Mutations in a minibinder against a glycosyltransferase family 28 C-terminal domain protein from Bacillota

Target sequence: MIMVISGSQKFQFDRLLKYIDELIEERIIKTEVRAQTGYSTYMPKGYQFKNFFEREELNNLISEAEIIISHGGTGAIVNSLKQGKKVIGIPRQAKFGEHVDDHQEQIIGNFEESQFISAAHNKEELKQALLTIDKKCFDPFISNNDIFLIQLKKYIS

Starting binder, 84 residues: FDIKKTRKIFFLIYMFLYENEEIRDLIEDFEENLEPDYEKQRKKYIKLAEKIIKIIEKTLKKEDDPKEREILELIKKYLKQLKQ

Modelled complex:
């Protein structure tokens, strides 16, 4: 199963939901898909969805998933990583009316730089991430105070 | 005020202090309520920093591990500099 998390922000993410339908039609996605659509107005045609899930229900869906496709919300990504899931992050972009600015590009960039997730910014990149994710090796998402100290000193100089 | 650097620092704060629900909630709420105006967003970062400093000061009263204390002190130092 693939779980799609578009987030609970008061902005649509119709672009992501449309990509998922298109990738199902193209037979790139061959497994079951479940989605949180939030405030999006696009109605998925090829997969089951709900606007909002209760916390426990959402955690159960994440637990059942093999792959998470998530918007660039820090909480959604970390929750998925803490459950040991492979994550593809797709950032909301201001030019599509998906948020007030492009901050999610940096958030997803930080996770990708740390080797915790794959990033995708459009349909083609999402397709390629999906085709390669089974063989991708990610760094473990575990606390390391020595690494945090080094990173923090680098930015606080 | 460097917004990219500041976002990276707050990303590191979130990751280091993930077990603190109050800090998680503060940063997640901040992400959901972004301000497009640069100066207004800078002020919101300063208010977020003030809240996190208070939590860090409480945590330092209970923290014995020298490495964790060093990280917390560096975070607090940076957050105080944002107010200037």
């Amino acid at each position: 199963m693939i779980m799609v998390i578009s987030g609970s922000q008061k902005f649509q993410f119709d672009r992501l939901l449309k990509y998922i339908d298109e990738l199902i039609e193209e037979r790139i996605i061959k497994t079951e898909v479940r989605a949180q659509t939030g405030y999006s107005t696009y109605m998925p045609k090829g997969y089951q969805f709900k606007n909002f899930f209760e916390r426990e229900e959402l955690n159960n869906l994440i637990s059942e998933a093999e792959i998470i496709i998530s918007h660039g919300g820090t909480g959604a990504i970390v929750n998925s990583l803490k459950q040991g899931k492979k994550v593809i992050g797709i950032p909301r972009q201001a030019k599509f009316g998906e948020h007030v600015d492009d901050h999610q590009e940096q958030i997803i960039g930080n996770f990708e730089e740390s080797q915790f997730i794959s990033a995708a910014h459009n349909k083609e990149e999402l397709k390629q991430a999906l085709l390669t994710i089974d063989k991708k090796c990610f760094d473990p998402f575990i606390s390391n105070n020595d690494i945090f100290l080094i990173q923090l000193k680098k930015y606080i100089s | 005020f460097d917004i990219k650097k500041t976002r990276k620092i707050f990303f590191l704060i979130y990751m280091f202090l993930y077990e603190n629900e109050e800090i998680r909630d503060l940063i997640e709420d901040f992400e959901e309520n972004l301000e497009p105006d640069y100066e207004k967003q800078r002020k919101k970062y300063i208010k977020l920093a003030e809240k996190i400093i208070k939590i860090i000061e409480k945590t330092l009263k209970k923290e014995d591990d020298p490495k964790e204390r060093e990280i917390l002190e560096l975070i607090k130092k940076y957050l105080k500099q944002l107010k200037q």

All structures and binding outcomes described here were computed, not measured.

Design 1. M to I at position 15 and I to Q at position 71 of the binder were together expected to leave affinity about level. I15 kept methionine's contacts with target F111 and F141 and added F148. Q71 gave up isoleucine's contacts with target N145 and F148, stayed against L149 and hydrogen-bonded to D146. Gains and losses may have offset each other. The starting binder remained the template, the best design so far.

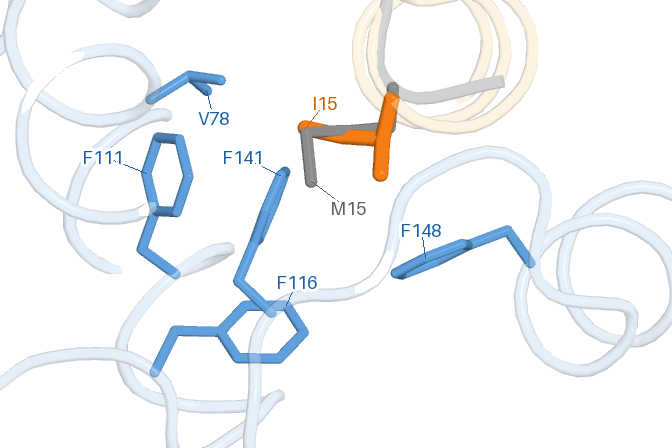
M to I at position 15 near target V78, F111, F116, F141 and F148, with the old side chain gray, the new one orange and target residues blue. The close-ups each come from a single predicted structure, whose polar contacts are dashed; the discussion ignores those that don't recur across predictions.

Design 2. With Y to F at position 78, predicted affinity held. Either ring lay against target I156, which suggested that the tyrosine hydroxyl contributed little. The mutation was not kept.

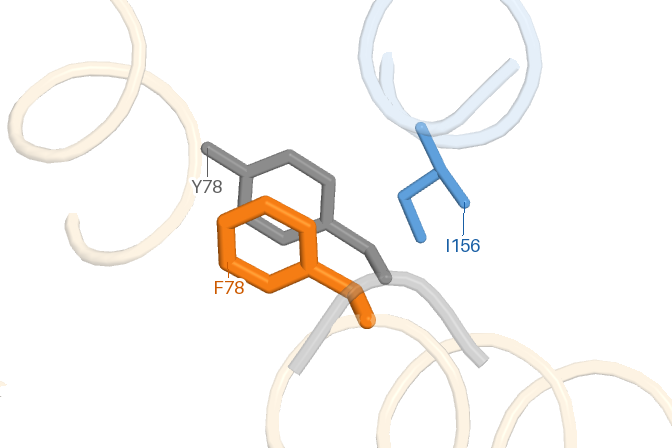
Y to F at binder position 78, beside target I156.

Design 3. When introduced into the template, Y to E at position 14 impaired predicted binding. The tyrosine had covered target T74 and V78, whereas glutamate reached only T74. A smaller, charged side chain was probably a poor partner for the nonpolar valine, and Y14 stayed.

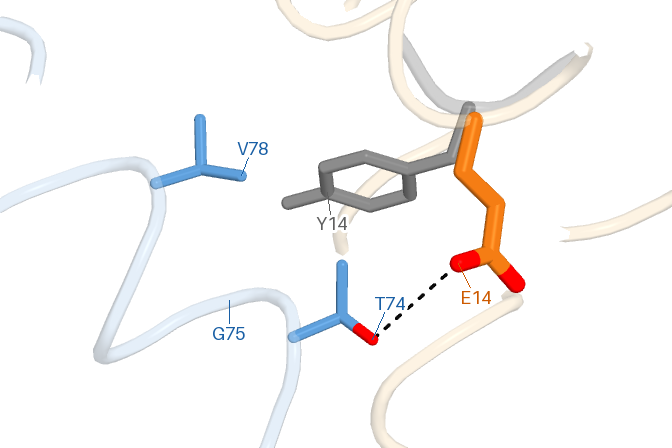
Y to E at binder position 14, with target T74, G75 and V78.

Design 4. For L to F at position 12, the modelled result was essentially unaltered binding. Phenylalanine retained leucine's contacts with target F148 and L152 and exchanged Q151 for Y155. This largely hydrophobic patch seemed to accept either side chain, and the template kept its leucine.

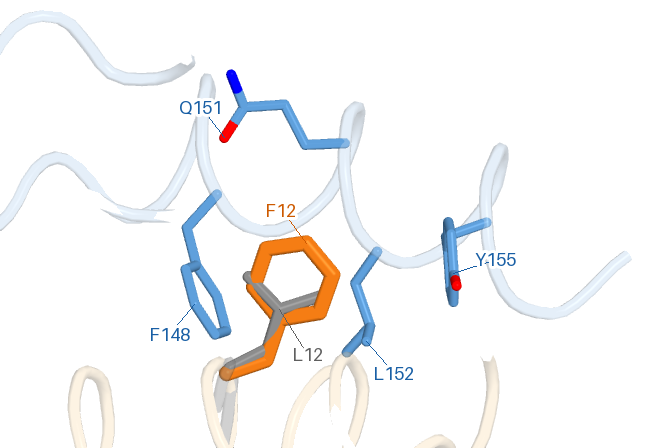
L to F at binder position 12, among target F148, Q151, L152 and Y155.

Design 5. With Y to P at position 38, the complex was predicted to form more readily. Neither residue, in the binder's third helix, made lasting contact with the target, so contacts did not explain the gain. Proline restricts the backbone and might have steadied the start of that helix. This design became the template.

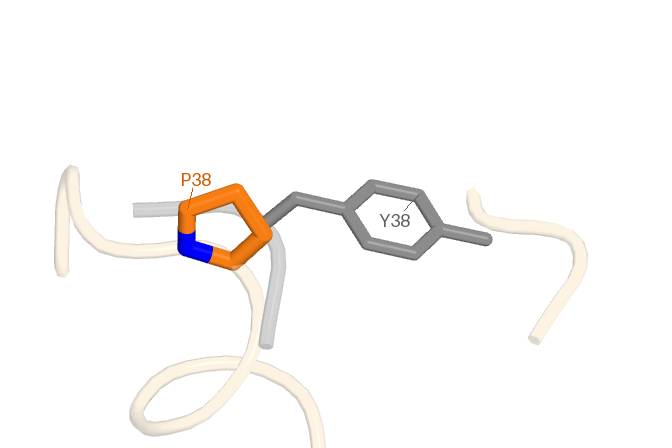
Y to P at binder position 38, with no target residue close enough to be drawn.

Design 6. K to R at position 5 and Y to V at position 78 were together expected to raise affinity. R5 preserved lysine's hydrogen bond to the backbone of target Y155 and also rested against that residue. V78, in the binder's fourth helix, met target L152 and Y155, where tyrosine had met I156. Binder K8 gained a hydrogen bond to target Q151, and binder L12 reached Y155. A closer fit around Y155 was a plausible cause, though neither mutation could be credited alone. Both entered the template.

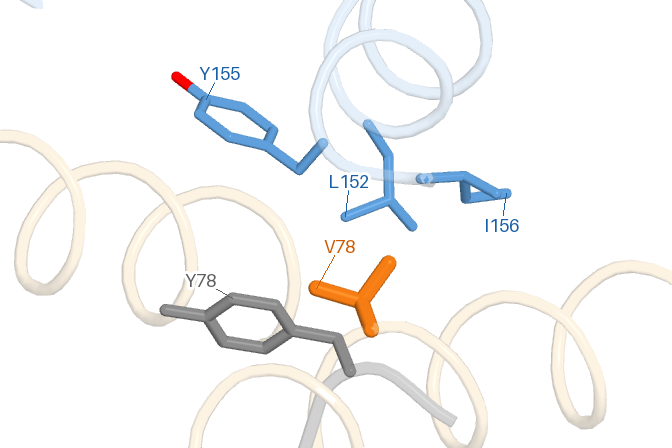
Y to V at binder position 78, with target L152, Y155 and I156.

Design 7. As a result of V to F at position 78, predicted affinity decreased. Like the earlier aromatic residues here, phenylalanine touched target I156, and valine's contacts with L152 and Y155 were lost. So were the new contacts of binder K8 and L12. A compact side chain apparently let the binder settle better against this target helix, and valine was retained.

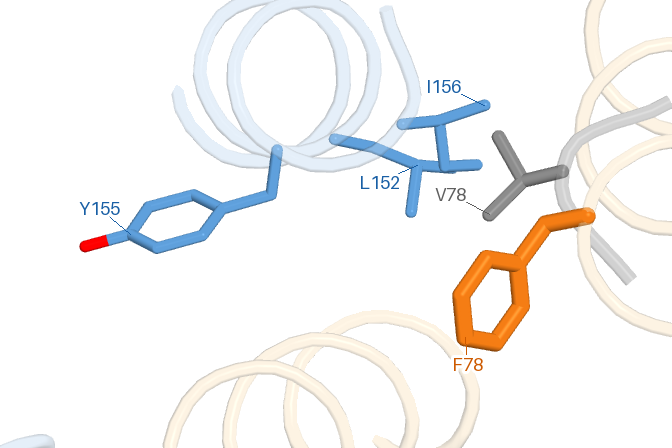
V to F at binder position 78, with target L152, Y155 and I156.

Design 8. Introducing E to D at position 31 severely impaired predicted binding. From the binder's second helix, glutamate had hydrogen-bonded to the backbone and side chain of target T74. Aspartate only grazed T74 and H103, and binder E32 lost its hydrogen bond to target S8. The charge was the same, so the likely problem was reach, aspartate being one methylene shorter. The template kept E31.

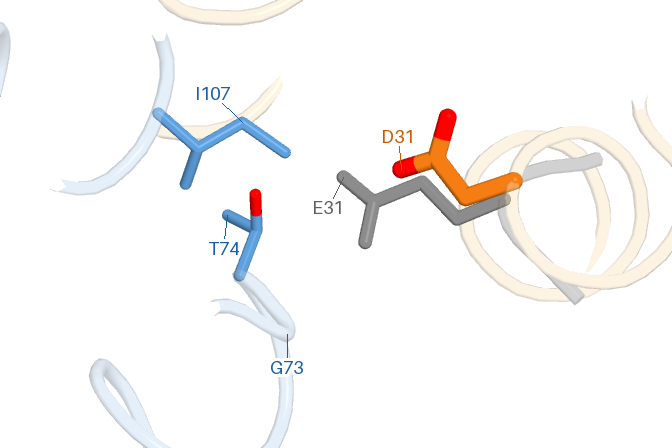
E to D at binder position 31, near target G73, T74 and I107.

Design 9. The prediction for K to E at position 77 was little change in binding. Both residues leaned on target I156. That contact probably used the hydrocarbon part of the side chain, which would explain why reversing the charge mattered so little. The mutation was not carried forward.

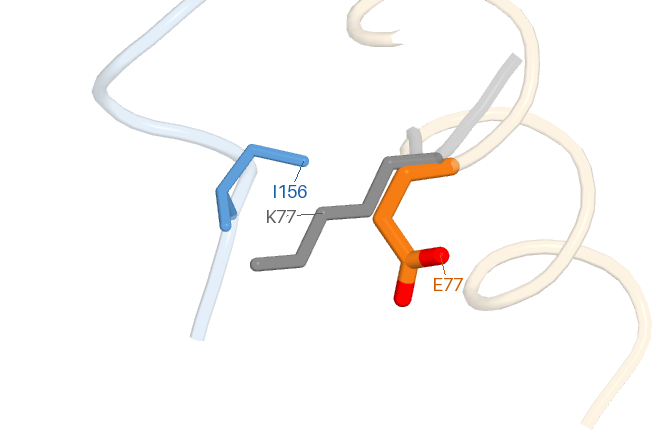
K to E at binder position 77, beside target I156.

Design 10. After R to F at position 5, the complex was expected to form less readily. Phenylalanine still touched target Y155 but could not replace arginine's hydrogen bond to its backbone. Hydrogen bonds from binder K8 to target Q151 and from binder Q81 to the backbone of target S157 also disappeared. The target's C-terminal end seemed to prefer a long, polar partner here, and R5 stayed.

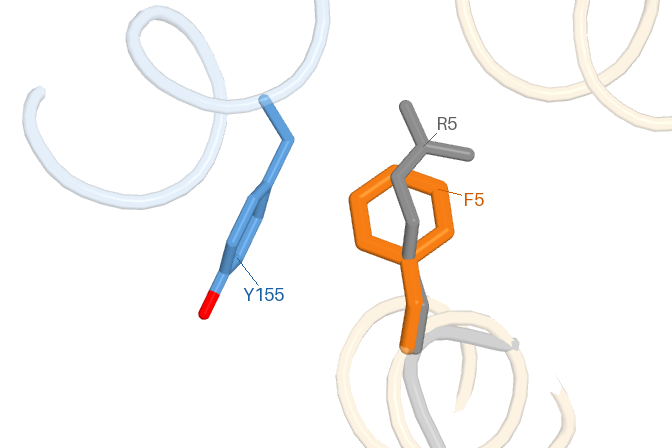
R to F at binder position 5, beside target Y155.

Design 11. E to V at position 32 was expected to leave affinity largely intact. Glutamate's hydrogen bond to target S8 gave way to a contact between valine and target Q9. Either the bond was worth little or the new contact made up for it. The template was unchanged.

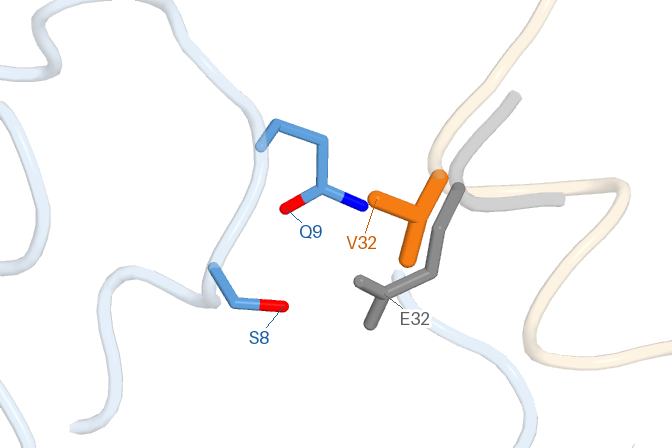
E to V at binder position 32, with target S8 and Q9.

Design 12. With R to I at position 7 and F to Y at position 16, predicted affinity held about steady. I7 stayed against target H103 and Q106 but lacked arginine's salt bridge to D101. Y16 kept the contacts with target F148 and L149, left L152, and reached N144 and N145, forming a backbone-to-backbone hydrogen bond with N144. These contacts may have compensated for the salt bridge, but the effects could not be separated. Neither mutation was kept.

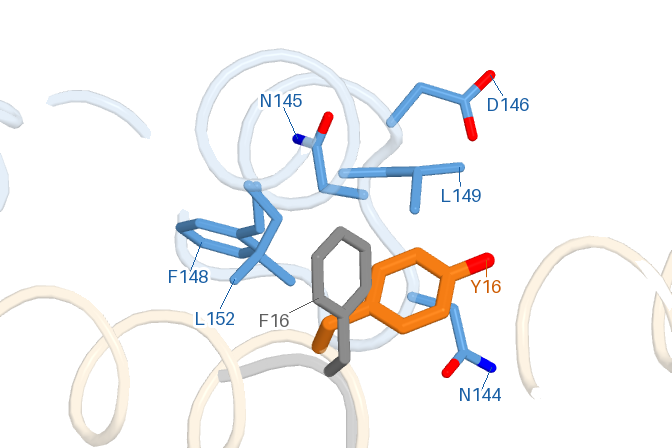
F to Y at binder position 16, with target N144, N145, D146, F148, L149 and L152.

Design 13. When placed in the binder's first helix, F to W at position 11 improved predicted binding. Tryptophan maintained phenylalanine's contacts with target N110 and F111 and extended to F148. The larger ring system probably buried more nonpolar surface by spanning these aromatic residues, which lie on separate target helices. This design became the template.

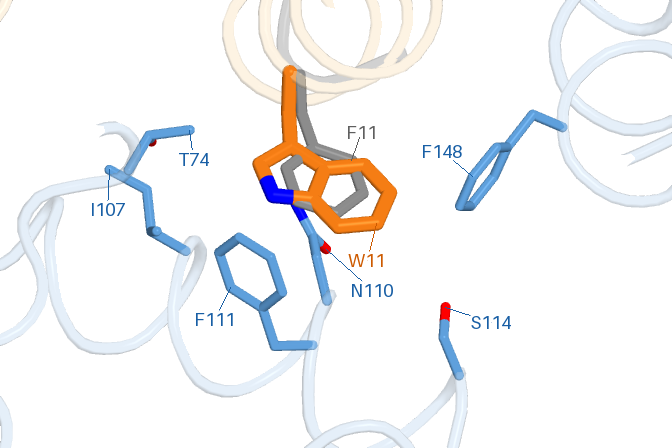
F to W at binder position 11, among target T74, I107, N110, F111, S114 and F148.

Design 14. For Y to F at position 14 with Q to V at position 81, modelled binding was about the same. F14 covered target T74 and V78 as tyrosine had, suggesting that the ring mattered more than the hydroxyl. Q81 had hydrogen-bonded to target Y155 and S157 and touched I156, while valine merely brushed Y155 and I156. Those bonds appeared dispensable in this combination, though a new salt bridge from binder E21 to target R55 may have masked a cost. The template stood.

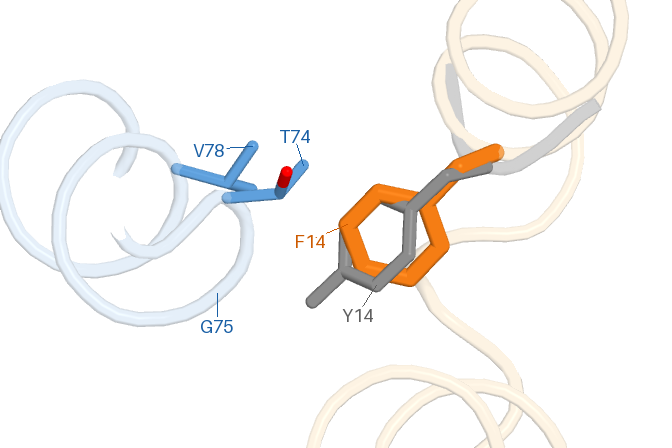
Y to F at binder position 14, with target T74, G75 and V78.

Design 15. With W to F at position 11 and Y to E at position 14, the complex was predicted to form far less readily. Position 11 lost its contact with target F148, position 14 lost target V78, and binder Y18 parted from target K82. Each substitution had been the poorer option on its own, in designs 13 and 3, so both probably contributed. Neither was adopted.

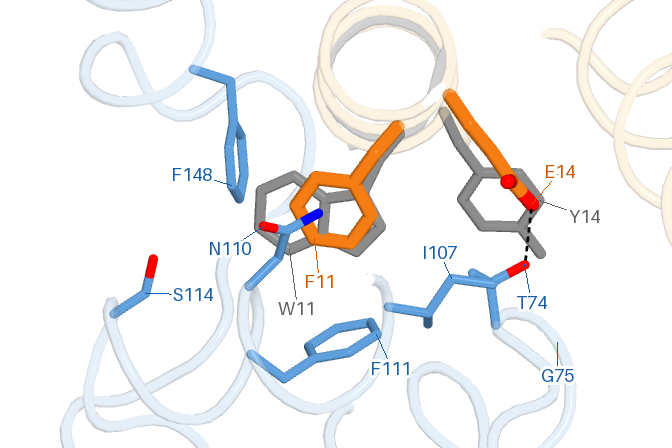
W to F at binder position 11 and Y to E at position 14, with target T74, G75, I107, N110, F111, S114 and F148.

Design 16. E to V at position 31 was expected to lower affinity sharply. Valine could not reproduce glutamate's hydrogen bonds to target T74 and made no lasting target contact, while binder E28 lost touch with target G75. Together with the aspartate result, this suggested that the site needed both length and a hydrogen-bond acceptor. The mutation was dropped.

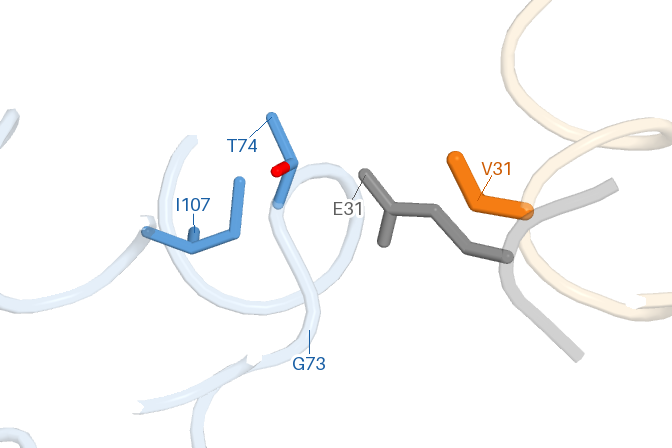
E to V at binder position 31, near target G73, T74 and I107.

Design 13 was the best overall, with a confidently modelled interface and far better predicted binding than the starting binder. It carried K to R at position 5, F to W at 11, Y to P at 38 and Y to V at 78.

Final binder sequence: FDIKRTRKIFWLIYMFLYENEEIRDLIEDFEENLEPDPEKQRKKYIKLAEKIIKIIEKTLKKEDDPKEREILELIKKVLKQLKQ

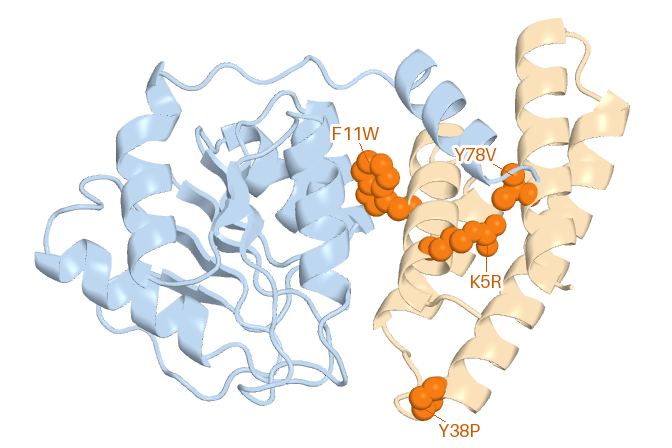
The whole final complex, with the target pale blue, the binder pale orange and side chains that differ from the start as orange spheres.

For this target, the predictions favored a hydrophobic face on the binder's first helix, with tryptophan at position 11 spanning target F111 and F148 and an aromatic ring at 14 over target T74 and V78. Binder L12, M15 and F16 completed that face against the target surface formed by F111, F141, F148, L149 and L152. The clearest polar preference was glutamate at 31, hydrogen-bonded to target T74. Near target Y155, the predictions favored compact valine at 78 and arginine over phenylalanine at 5, although arginine's backbone hydrogen bond was absent from the final model. Proline at 38 helped without any steady target contact.

Salt bridges from binder R7, K8, E19 and K67 to target D101, E113, K82 and D146, respectively, were present in the final model, but none was tested in isolation. Binder positions 12, 32 and 77 tolerated the substitutions tried. The changes to avoid, by these predictions, were a shorter or nonpolar residue at 31, glutamate at 14, a smaller ring at 11, and phenylalanine at 5 or 78.